Mutations in a nanobody designed against a Moraxella boevrei phage tail assembly chaperone

The surface covered by the nanobody comprised a hydrophobic strand, an adjoining loop with acidic side chains, and one face of a helix. It belonged to a phage tail assembly chaperone (TAC) family protein from Moraxella boevrei, possibly a single domain of it. All structures and effects reported here were computed by a prediction model, and real binding may differ.

Target sequence: MNLKDKILALAVANTVVAVASDNVPEGIFVKKLSIGEREIYAKKIDKAMKKSKDNAMNALAFCLVACDEHGEPIFSEDDIDDVNKLPSDLVLDVLDTFNQINGFSQKSQKAVDTAEKN

Starting nanobody sequence: QVQLQESGGGLVQAGGSLRLSCAASGSTVSDNPTTWYRQAPGKQREWVATMKSSGSAFYASSVEGRFTLSRDNAKNTVYLQMNSLKPEDTAVYYCNLQKDYSEYWGQGTQVTVSS

Modelled complex:
């Protein structure tokens, strides 16, 4: 098997990650995104930021990322108003898990790089 | 440095039982969620079961009622009791620990269920 085929075989290994916080009910998962899925997610978030009068960014993100054990969405974007009523620690713990797994967290390499250069 | 070591895999007849162990070092199973995944050749890695730091556990629909998680905090070990095993349970089973949302993996243990 050539190098290209070996690289492309990595696409088969995508799995869901259970959100294991005590603030989150059982059965909520997040996915490690493919690069294409990551771009779609980022575009939807960016579009919503430009319309920021609604202030529903966390609810939108939650609807986009929360899935079941099979990777199927639990919510749609039509559910944003309902999701805005959920406990904040539930929503934020799901998003924190998603952001860390997919490298949207901002605290890691920048903080280390700054400390090492000082 | 977090390290995980799975053990307890093997060959078993359908309907039989095995108990897998995941021994952790460098972090504690009482403070950090642990998860079992499995992967058969040529298939996606599948979520099997998660134990929250609280000690409560939940399971994939394919194994619920047959598999049970437990832990021994003094030995820093999580156990997966697998009963009523089926040929479709044949896979390499991986232990996973989440600390600060980062994941740590063991090397895996092979489970083979013969019909």
């Amino acid at each position: 098997m050539n190098l290209k085929d070996k690289i492309l075989a990595l696409a088969v290994a995508n799995t869901v990650v259970a959100v294991a916080s005590d603030n989150v009910p059982e059965g909520i998962f997040v996915k490690k995104l493919s690069i294409g899925e990551r771009e779609i997610y980022a575009k939807k978030i960016d579009k919503a930021m430009k319309k920021s009068k609604d202030n529903a960014m966390n609810a939108l993100a939650f609807c986009l990322v929360a899935c079941d054990e099979h990777g199927e969405p639990i919510f749609s974007e039509d559910d944003i108003d309902d999701v805005n009523k959920l406990p904040s620690d539930l929503v934020l713990d799901v998003l924190d898990t998603f952001n860390q797994i997919n490298g949207f967290s901002q605290k890691s390499q920048k903080a280390v790089d700054t400390a090492e250069k000082n | 440095q977090v390290q995980l070591q799975e053990s307890g895999g093997g060959l078993v007849q359908a309907g039989g039982s095995l108990r897998l162990s995941c021994a952790a070092s460098g972090s504690t199973v009482s403070d950090n969620p642990t998860t079992w995944y499995r992967q058969a050749p040529g298939k996606q890695r599948e979520w099997v079961a998660t134990m929250k730091s609280s000690g409560s556990a939940f399971y994939a629909s394919s194994v619920e009622g047959r598999f049970t998680l437990s832990r021994d905090n003094a030995k820093n070990t999580v156990y997966l009791q697998m009963n009523s095993l089926k040929p479709e349970d044949t896979a390499v089973y991986y232990c996973n620990l989440q600390k600060d949302y980062s994941e740590y993996w063991g090397q895996g243990t092979q489970v083979t269920v013969s019909s």

Residues were numbered sequentially along each chain, without an antibody numbering scheme. Each mutant was made from and compared with the reference, the best design up to that point. Initially, nanobody Tyr37 hydrogen-bonded to the backbone of target Val16, CDR2 lay against the strand and loop, and CDR3 reached the helix.

The mutant P33L/T50D/F58M had greatly reduced predicted binding. Nanobody Pro33 had rested on target Ala20, Thr50 on Ala18, and Phe58 on Ala18 and Glu26. The mutant could not be placed reliably, so its contacts were unknown. Putting a charged aspartate against a nonpolar alanine may have been costly.

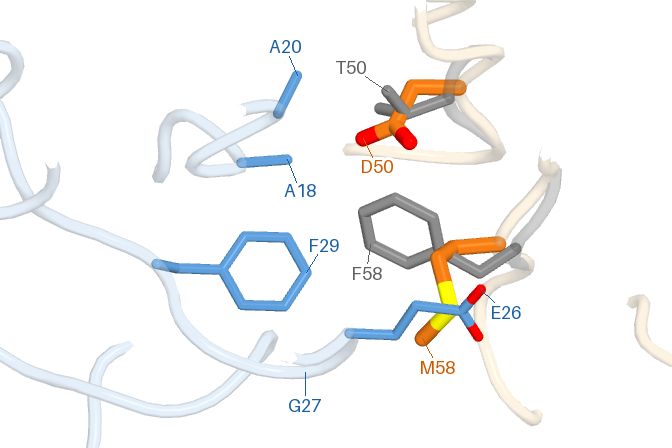
F58M and T50D overlaid on the reference pose near target Ala18, Ala20 and Glu26, with old side chains gray, new ones orange and target residues blue. Throughout, dashed lines are the polar contacts of just the one model drawn; the discussion ignores those that don't recur across predictions.

Predicted binding was also sharply reduced by S53Y/S54E/F58Y, which gave no dependable model of the complex. Nanobody Ser53 had lacked a steady contact, while Ser54 grazed target Asp22. A glutamate there might repel Asp22, although either new tyrosine could also have interfered.

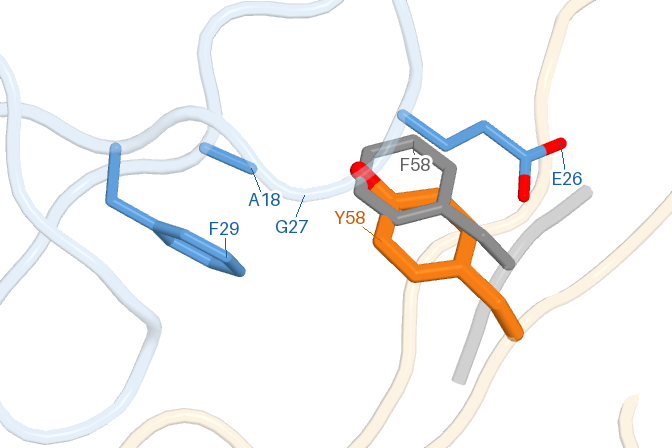
F58Y beside target Ala18, Glu26, Gly27 and Phe29.

With K52F/F58Y, predicted binding was much reduced. Nanobody Lys52 had leaned on target Ala20 and hydrogen-bonded to the backbone of Val24. Phenylalanine can neither donate that bond nor complement the acidic loop, which may explain why no clear binding mode emerged.

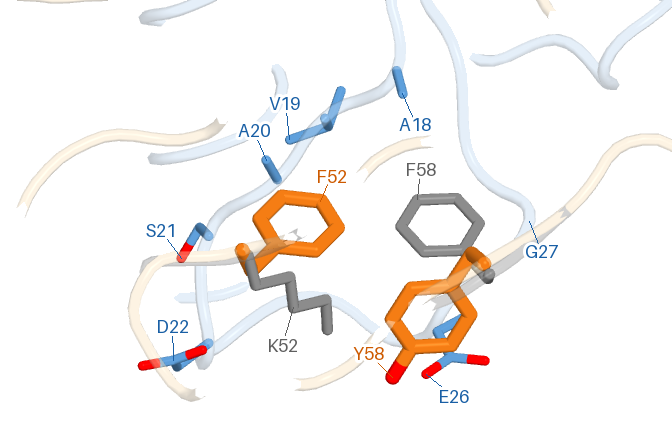
K52F and F58Y overlaid on the reference pose near target Ala18, Ala20, Asp22 and Glu26.

K52G/S102T/E103R strongly reduced predicted binding and left the orientation uncertain. Glycine removed the nanobody's Lys52 side chain altogether, and arginine put a like charge where Glu103 had formed a salt bridge with target Lys32. Ser102 had only brushed target Gln100.

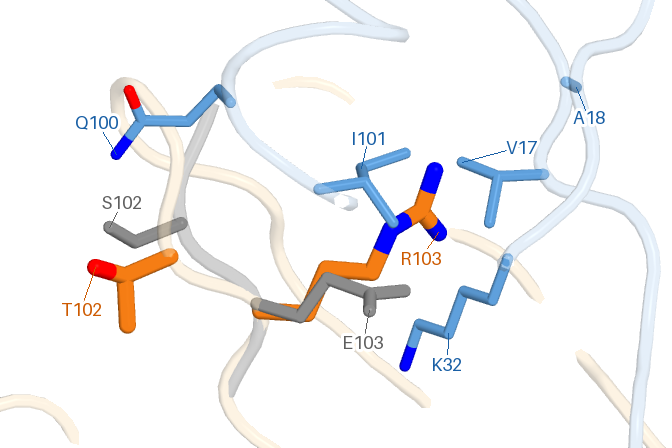
E103R and S102T overlaid on the reference pose near target Lys32, Gln100 and Ile101.

For S54H/A57D/E103T, predicted binding was again far weaker, with no trustworthy placement. Threonine could not keep the salt bridge to target Lys32. Nanobody Ser54 and Ala57 had sat at the fringes of target Asp22 and Glu26, so the new aspartate plausibly met repulsion from Glu26.

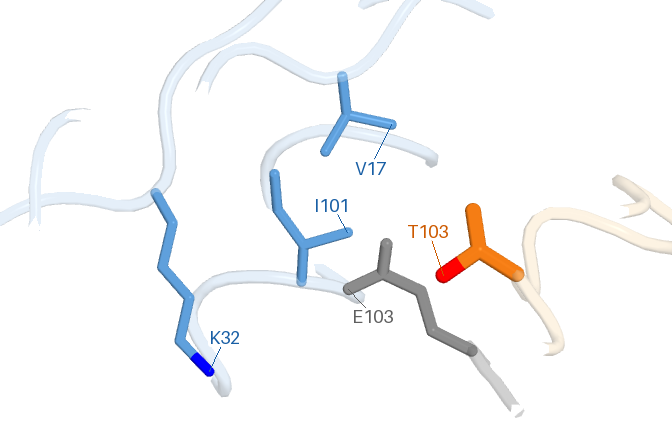
E103T beside target Val17, Lys32 and Ile101.

The combination P33F/K52V/S53N/D100L greatly reduced predicted binding, and its contacts could not be resolved. Valine lacked the amine with which nanobody Lys52 had reached the target backbone, and phenylalanine may have crowded target Ala20. The replaced Ser53 and Asp100 had made little contact.

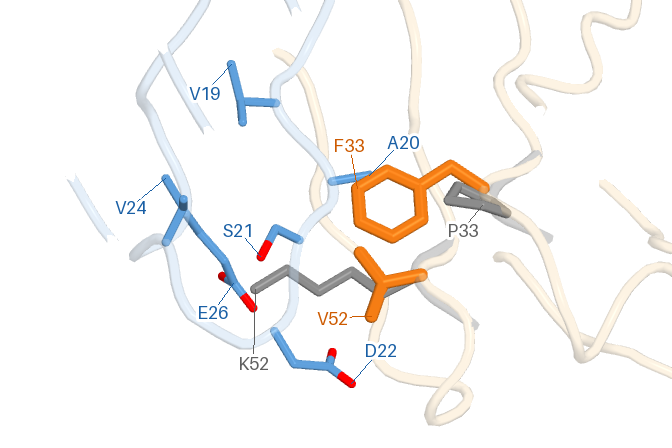
K52V and P33F overlaid on the reference pose near target Ala20, Asp22 and Val24.

S53A/A57T/F58W/S102I improved predicted binding and became the reference. Nanobody Trp58 kept the phenylalanine's contacts and extended to target Gly27 and Phe29, while Ile102 settled against target Gln100. Ala53 and Thr57 made only marginal contact. The larger side chains may have filled the interface better, but it also shifted. Nanobody Tyr37 now bonded to the backbone of target Ala18 instead of Val16, Lys52 moved from Ala20 to Asp22, Thr50 left Ala18, and the Ser54 backbone bonded to Asp22.

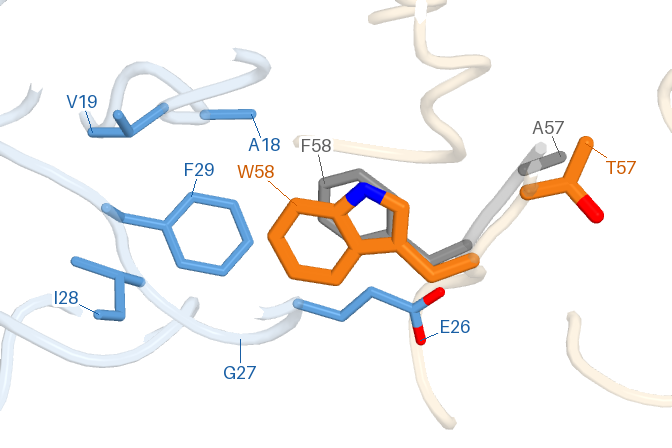
F58W and A57T near target Ala18, Glu26, Gly27 and Phe29.

Predicted binding was greatly reduced in S54Y/Q98W/Y101K/I102N, for which no consistent complex was obtained. In the reference, nanobody Ser54 had hydrogen-bonded to target Asp22, Gln98 to the Ala18 backbone, and Tyr101 to Asp93. Tyr101 and Ile102 had also covered the target helix, so strand, loop and helix contacts were all put at risk together.

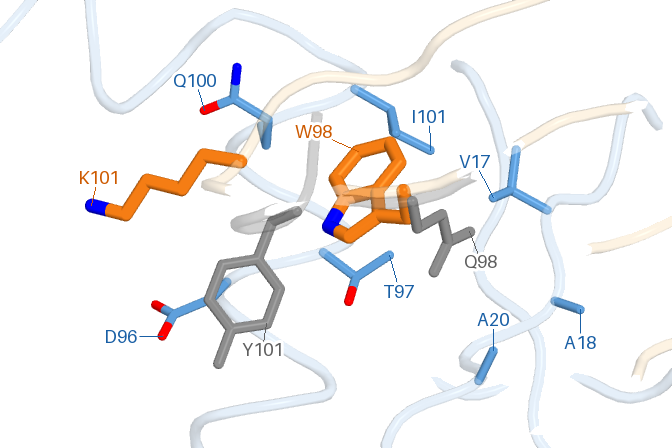
Y101K and Q98W overlaid on the reference pose near target Ala18, Asp96, Thr97 and Gln100.

The double reversion A53S/W58F markedly reduced predicted binding and left the pose undefined. Nanobody Thr57 and Ile102 were therefore insufficient by themselves to sustain the earlier gain. Losing the tryptophan's broad coverage was a plausible cause, although it was not separated from the loss of Ala53.

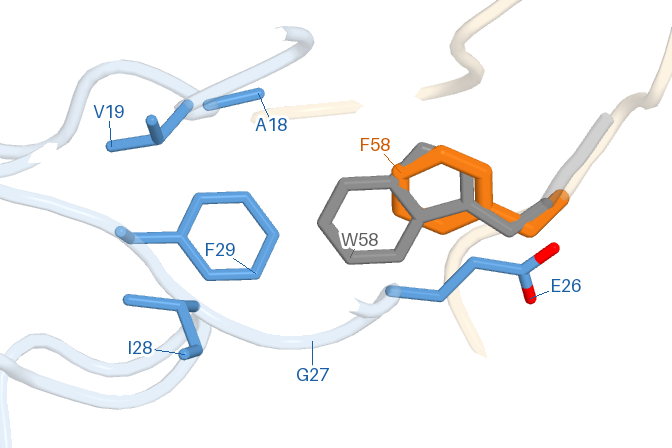
W58F beside target Ala18, Glu26, Gly27 and Phe29.

With K52R/E103Q, predicted binding improved, and both mutations were carried into the new reference. Nanobody Arg52 kept the bond to the target Val24 backbone and added one to the Ser21 backbone, as a guanidinium group with its several donors can. Gln103 lay against target Val17 and Ile101, as Glu103 had by then, and a neutral amide may suit that nonpolar patch better. Nanobody Tyr37 gained contact with Val17, while Trp58 withdrew from Ala18, Gly27 and Phe29.

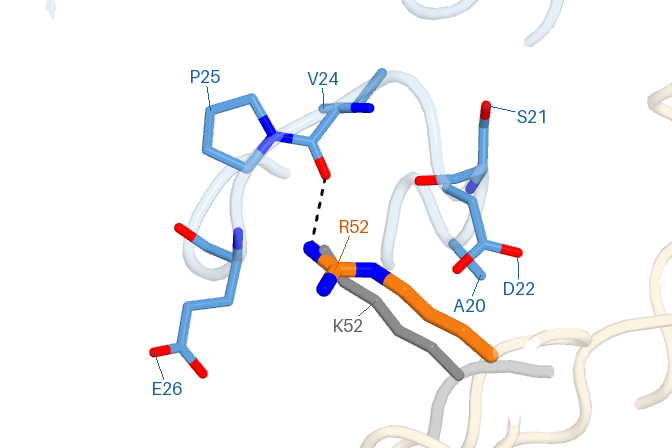
K52R beside target Ser21, Asp22 and Val24.

Y101K/I102F reduced predicted binding. Nanobody Tyr101 had bonded to target Asp93 and spread across Asp96, Thr97 and Gln100, whereas lysine touched only Asp96. Phe102 kept Gln100 and reached target Ser108 and Ala111, and nanobody Gln44 met target Ala13. Neither these additions nor a positive charge near the aspartates appeared to make up for the ring.

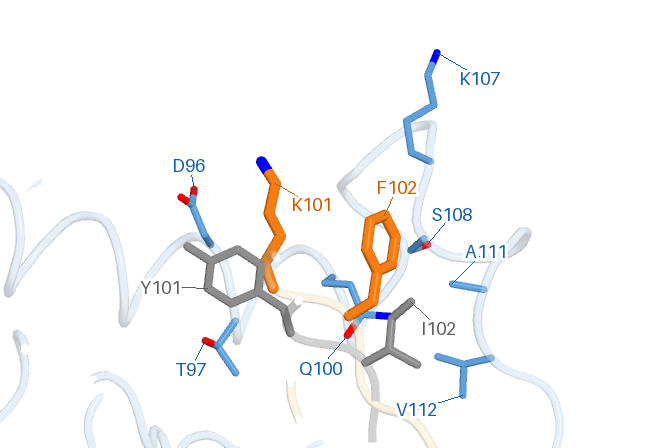
Y101K and I102F near target Asp96, Thr97, Gln100, Ser108 and Ala111.

A large reduction in predicted binding followed P33S/S54V. Nanobody Ser33 stayed on target Ala20 and added a bond to its backbone, but Val54 merely rested against target Asp22, without the serine's hydrogen bonds. Nanobody Tyr101 also lost hold of target Asp93. The forfeited polar contacts, and perhaps the loss of proline's rigidity, may have outweighed the new bond.

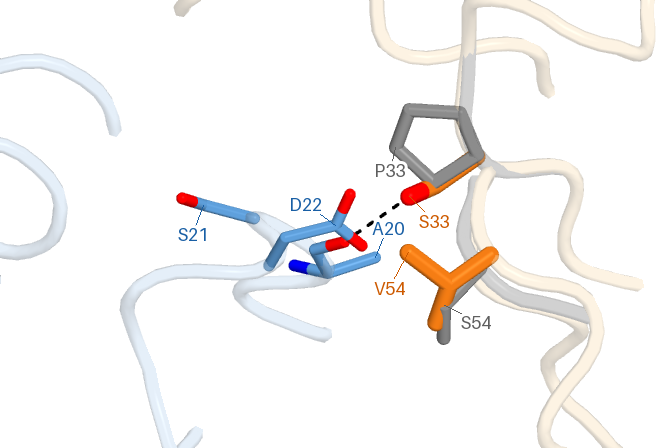
P33S and S54V near target Ala20, Ser21 and Asp22.

Predicted binding was improved by T50S/D100N/Y104N, which became the reference. Nanobody Thr50 had pressed on target Ala20, whereas serine only skimmed Ala18 and Ala20. Nanobody positions 100 and 104 had no steady contact before or after, so direct contacts did not explain the gain. CDR2 may have seated more closely, since Arg52 now packed against target Ser21 and the Ala53 backbone bonded to Asp22.

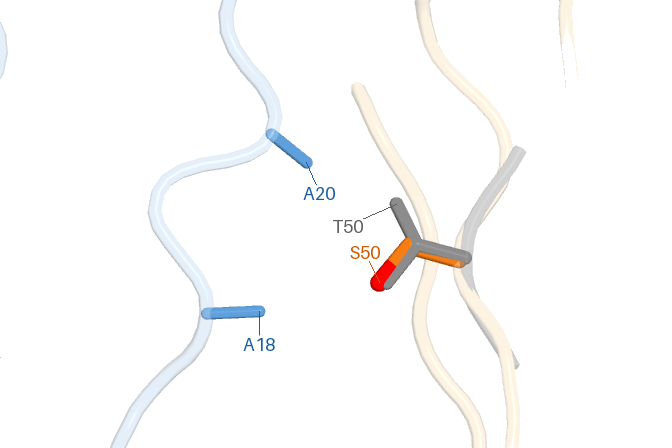
T50S beside target Ala18 and Ala20.

In R52H/I102F, predicted binding was substantially reduced. Nanobody His52 touched target Ala20 and Asp22 but made neither of the arginine's backbone bonds, probably because it was too short. Phe102 retained target Gln100 and added Lys110, without evident compensation.

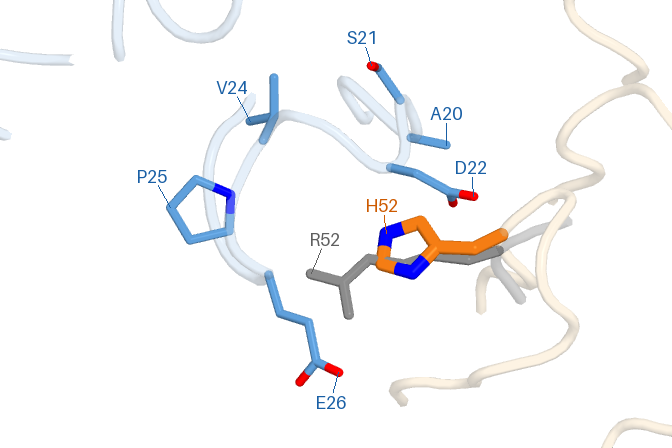
R52H beside target Ala20, Ser21, Asp22 and Val24.

S50T/R52L/W58F/I102T greatly reduced predicted binding, and the model found no convincing arrangement. Leucine could not reproduce the hydrogen bonds of nanobody Arg52. Smaller side chains also replaced Trp58, which had covered target Ala20 and Glu26, and Ile102 at target Gln100, while position 50 regained its methyl group.

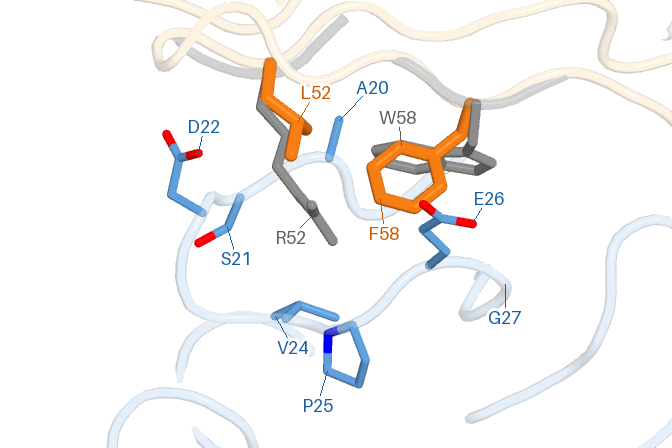
R52L and W58F overlaid on the reference pose near target Ala20, Ser21, Val24 and Glu26.

A53Y/I102M gave much lower predicted binding. Nanobody Tyr53 kept the backbone bond to target Asp22 and packed on Ser21 and Asp22, but Arg52 lost both its bond and its packing with Ser21, suggesting that the ring displaced it. Met102 still met target Gln100, to which the nanobody's Gln103 backbone gained a bond.

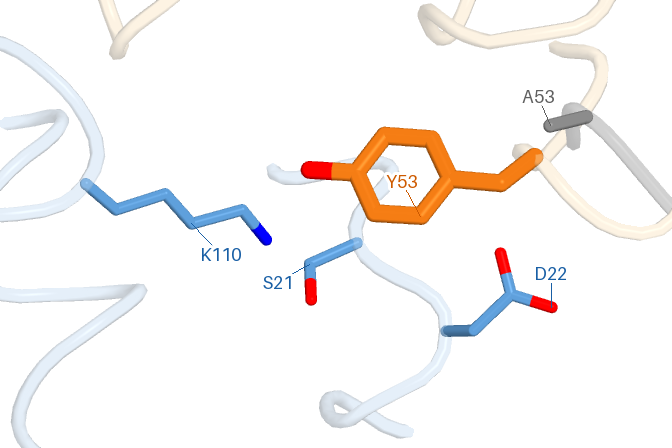
A53Y beside target Ser21 and Asp22.

The best design overall carried T50S, K52R, S53A, A57T, F58W, D100N, S102I, E103Q and Y104N. Its predicted binding was greatly improved over the start, and its interface was modelled with confidence.

Final nanobody sequence: QVQLQESGGGLVQAGGSLRLSCAASGSTVSDNPTTWYRQAPGKQREWVASMRASGSTWYASSVEGRFTLSRDNAKNTVYLQMNSLKPEDTAVYYCNLQKNYIQNWGQGTQVTVSS

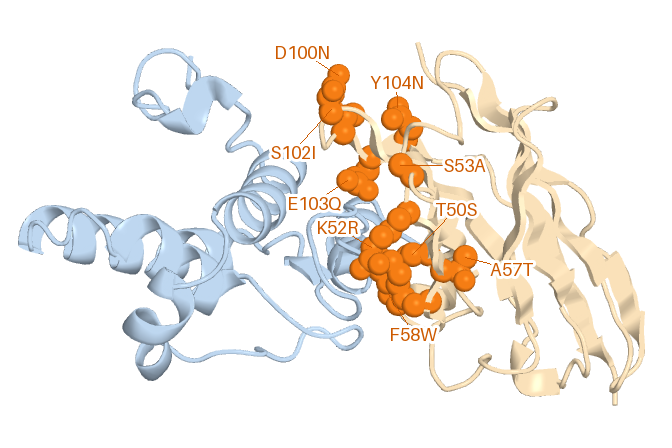
The final complex, with the target pale blue, the nanobody pale orange and side chains that differ from the start as orange spheres.

Because mutations always came in groups, preferences at single positions remained inferences. At the target loop, the predictions favored a long, positive hydrogen-bond donor at nanobody position 52, ideally arginine, to reach the Ser21 and Val24 backbone. They also favored small residues at 53 and 54, alanine and serine, bonding to target Asp22, with Pro33 and Trp58 covering target Ala20 and a small Ser50 nearby. In the framework, Tyr37 held the target strand and Trp47 lay on target Phe29 and Glu69. At the target helix, the predictions favored aromatic Tyr101 across Asp93 to Gln100, aliphatic Ile102 against Gln100, and neutral Gln103 against Val17 and Ile101. They weighed against short or nonpolar residues at nanobody position 52, bulk at 53 or 54, acidic side chains in CDR2 and lysine in place of Tyr101.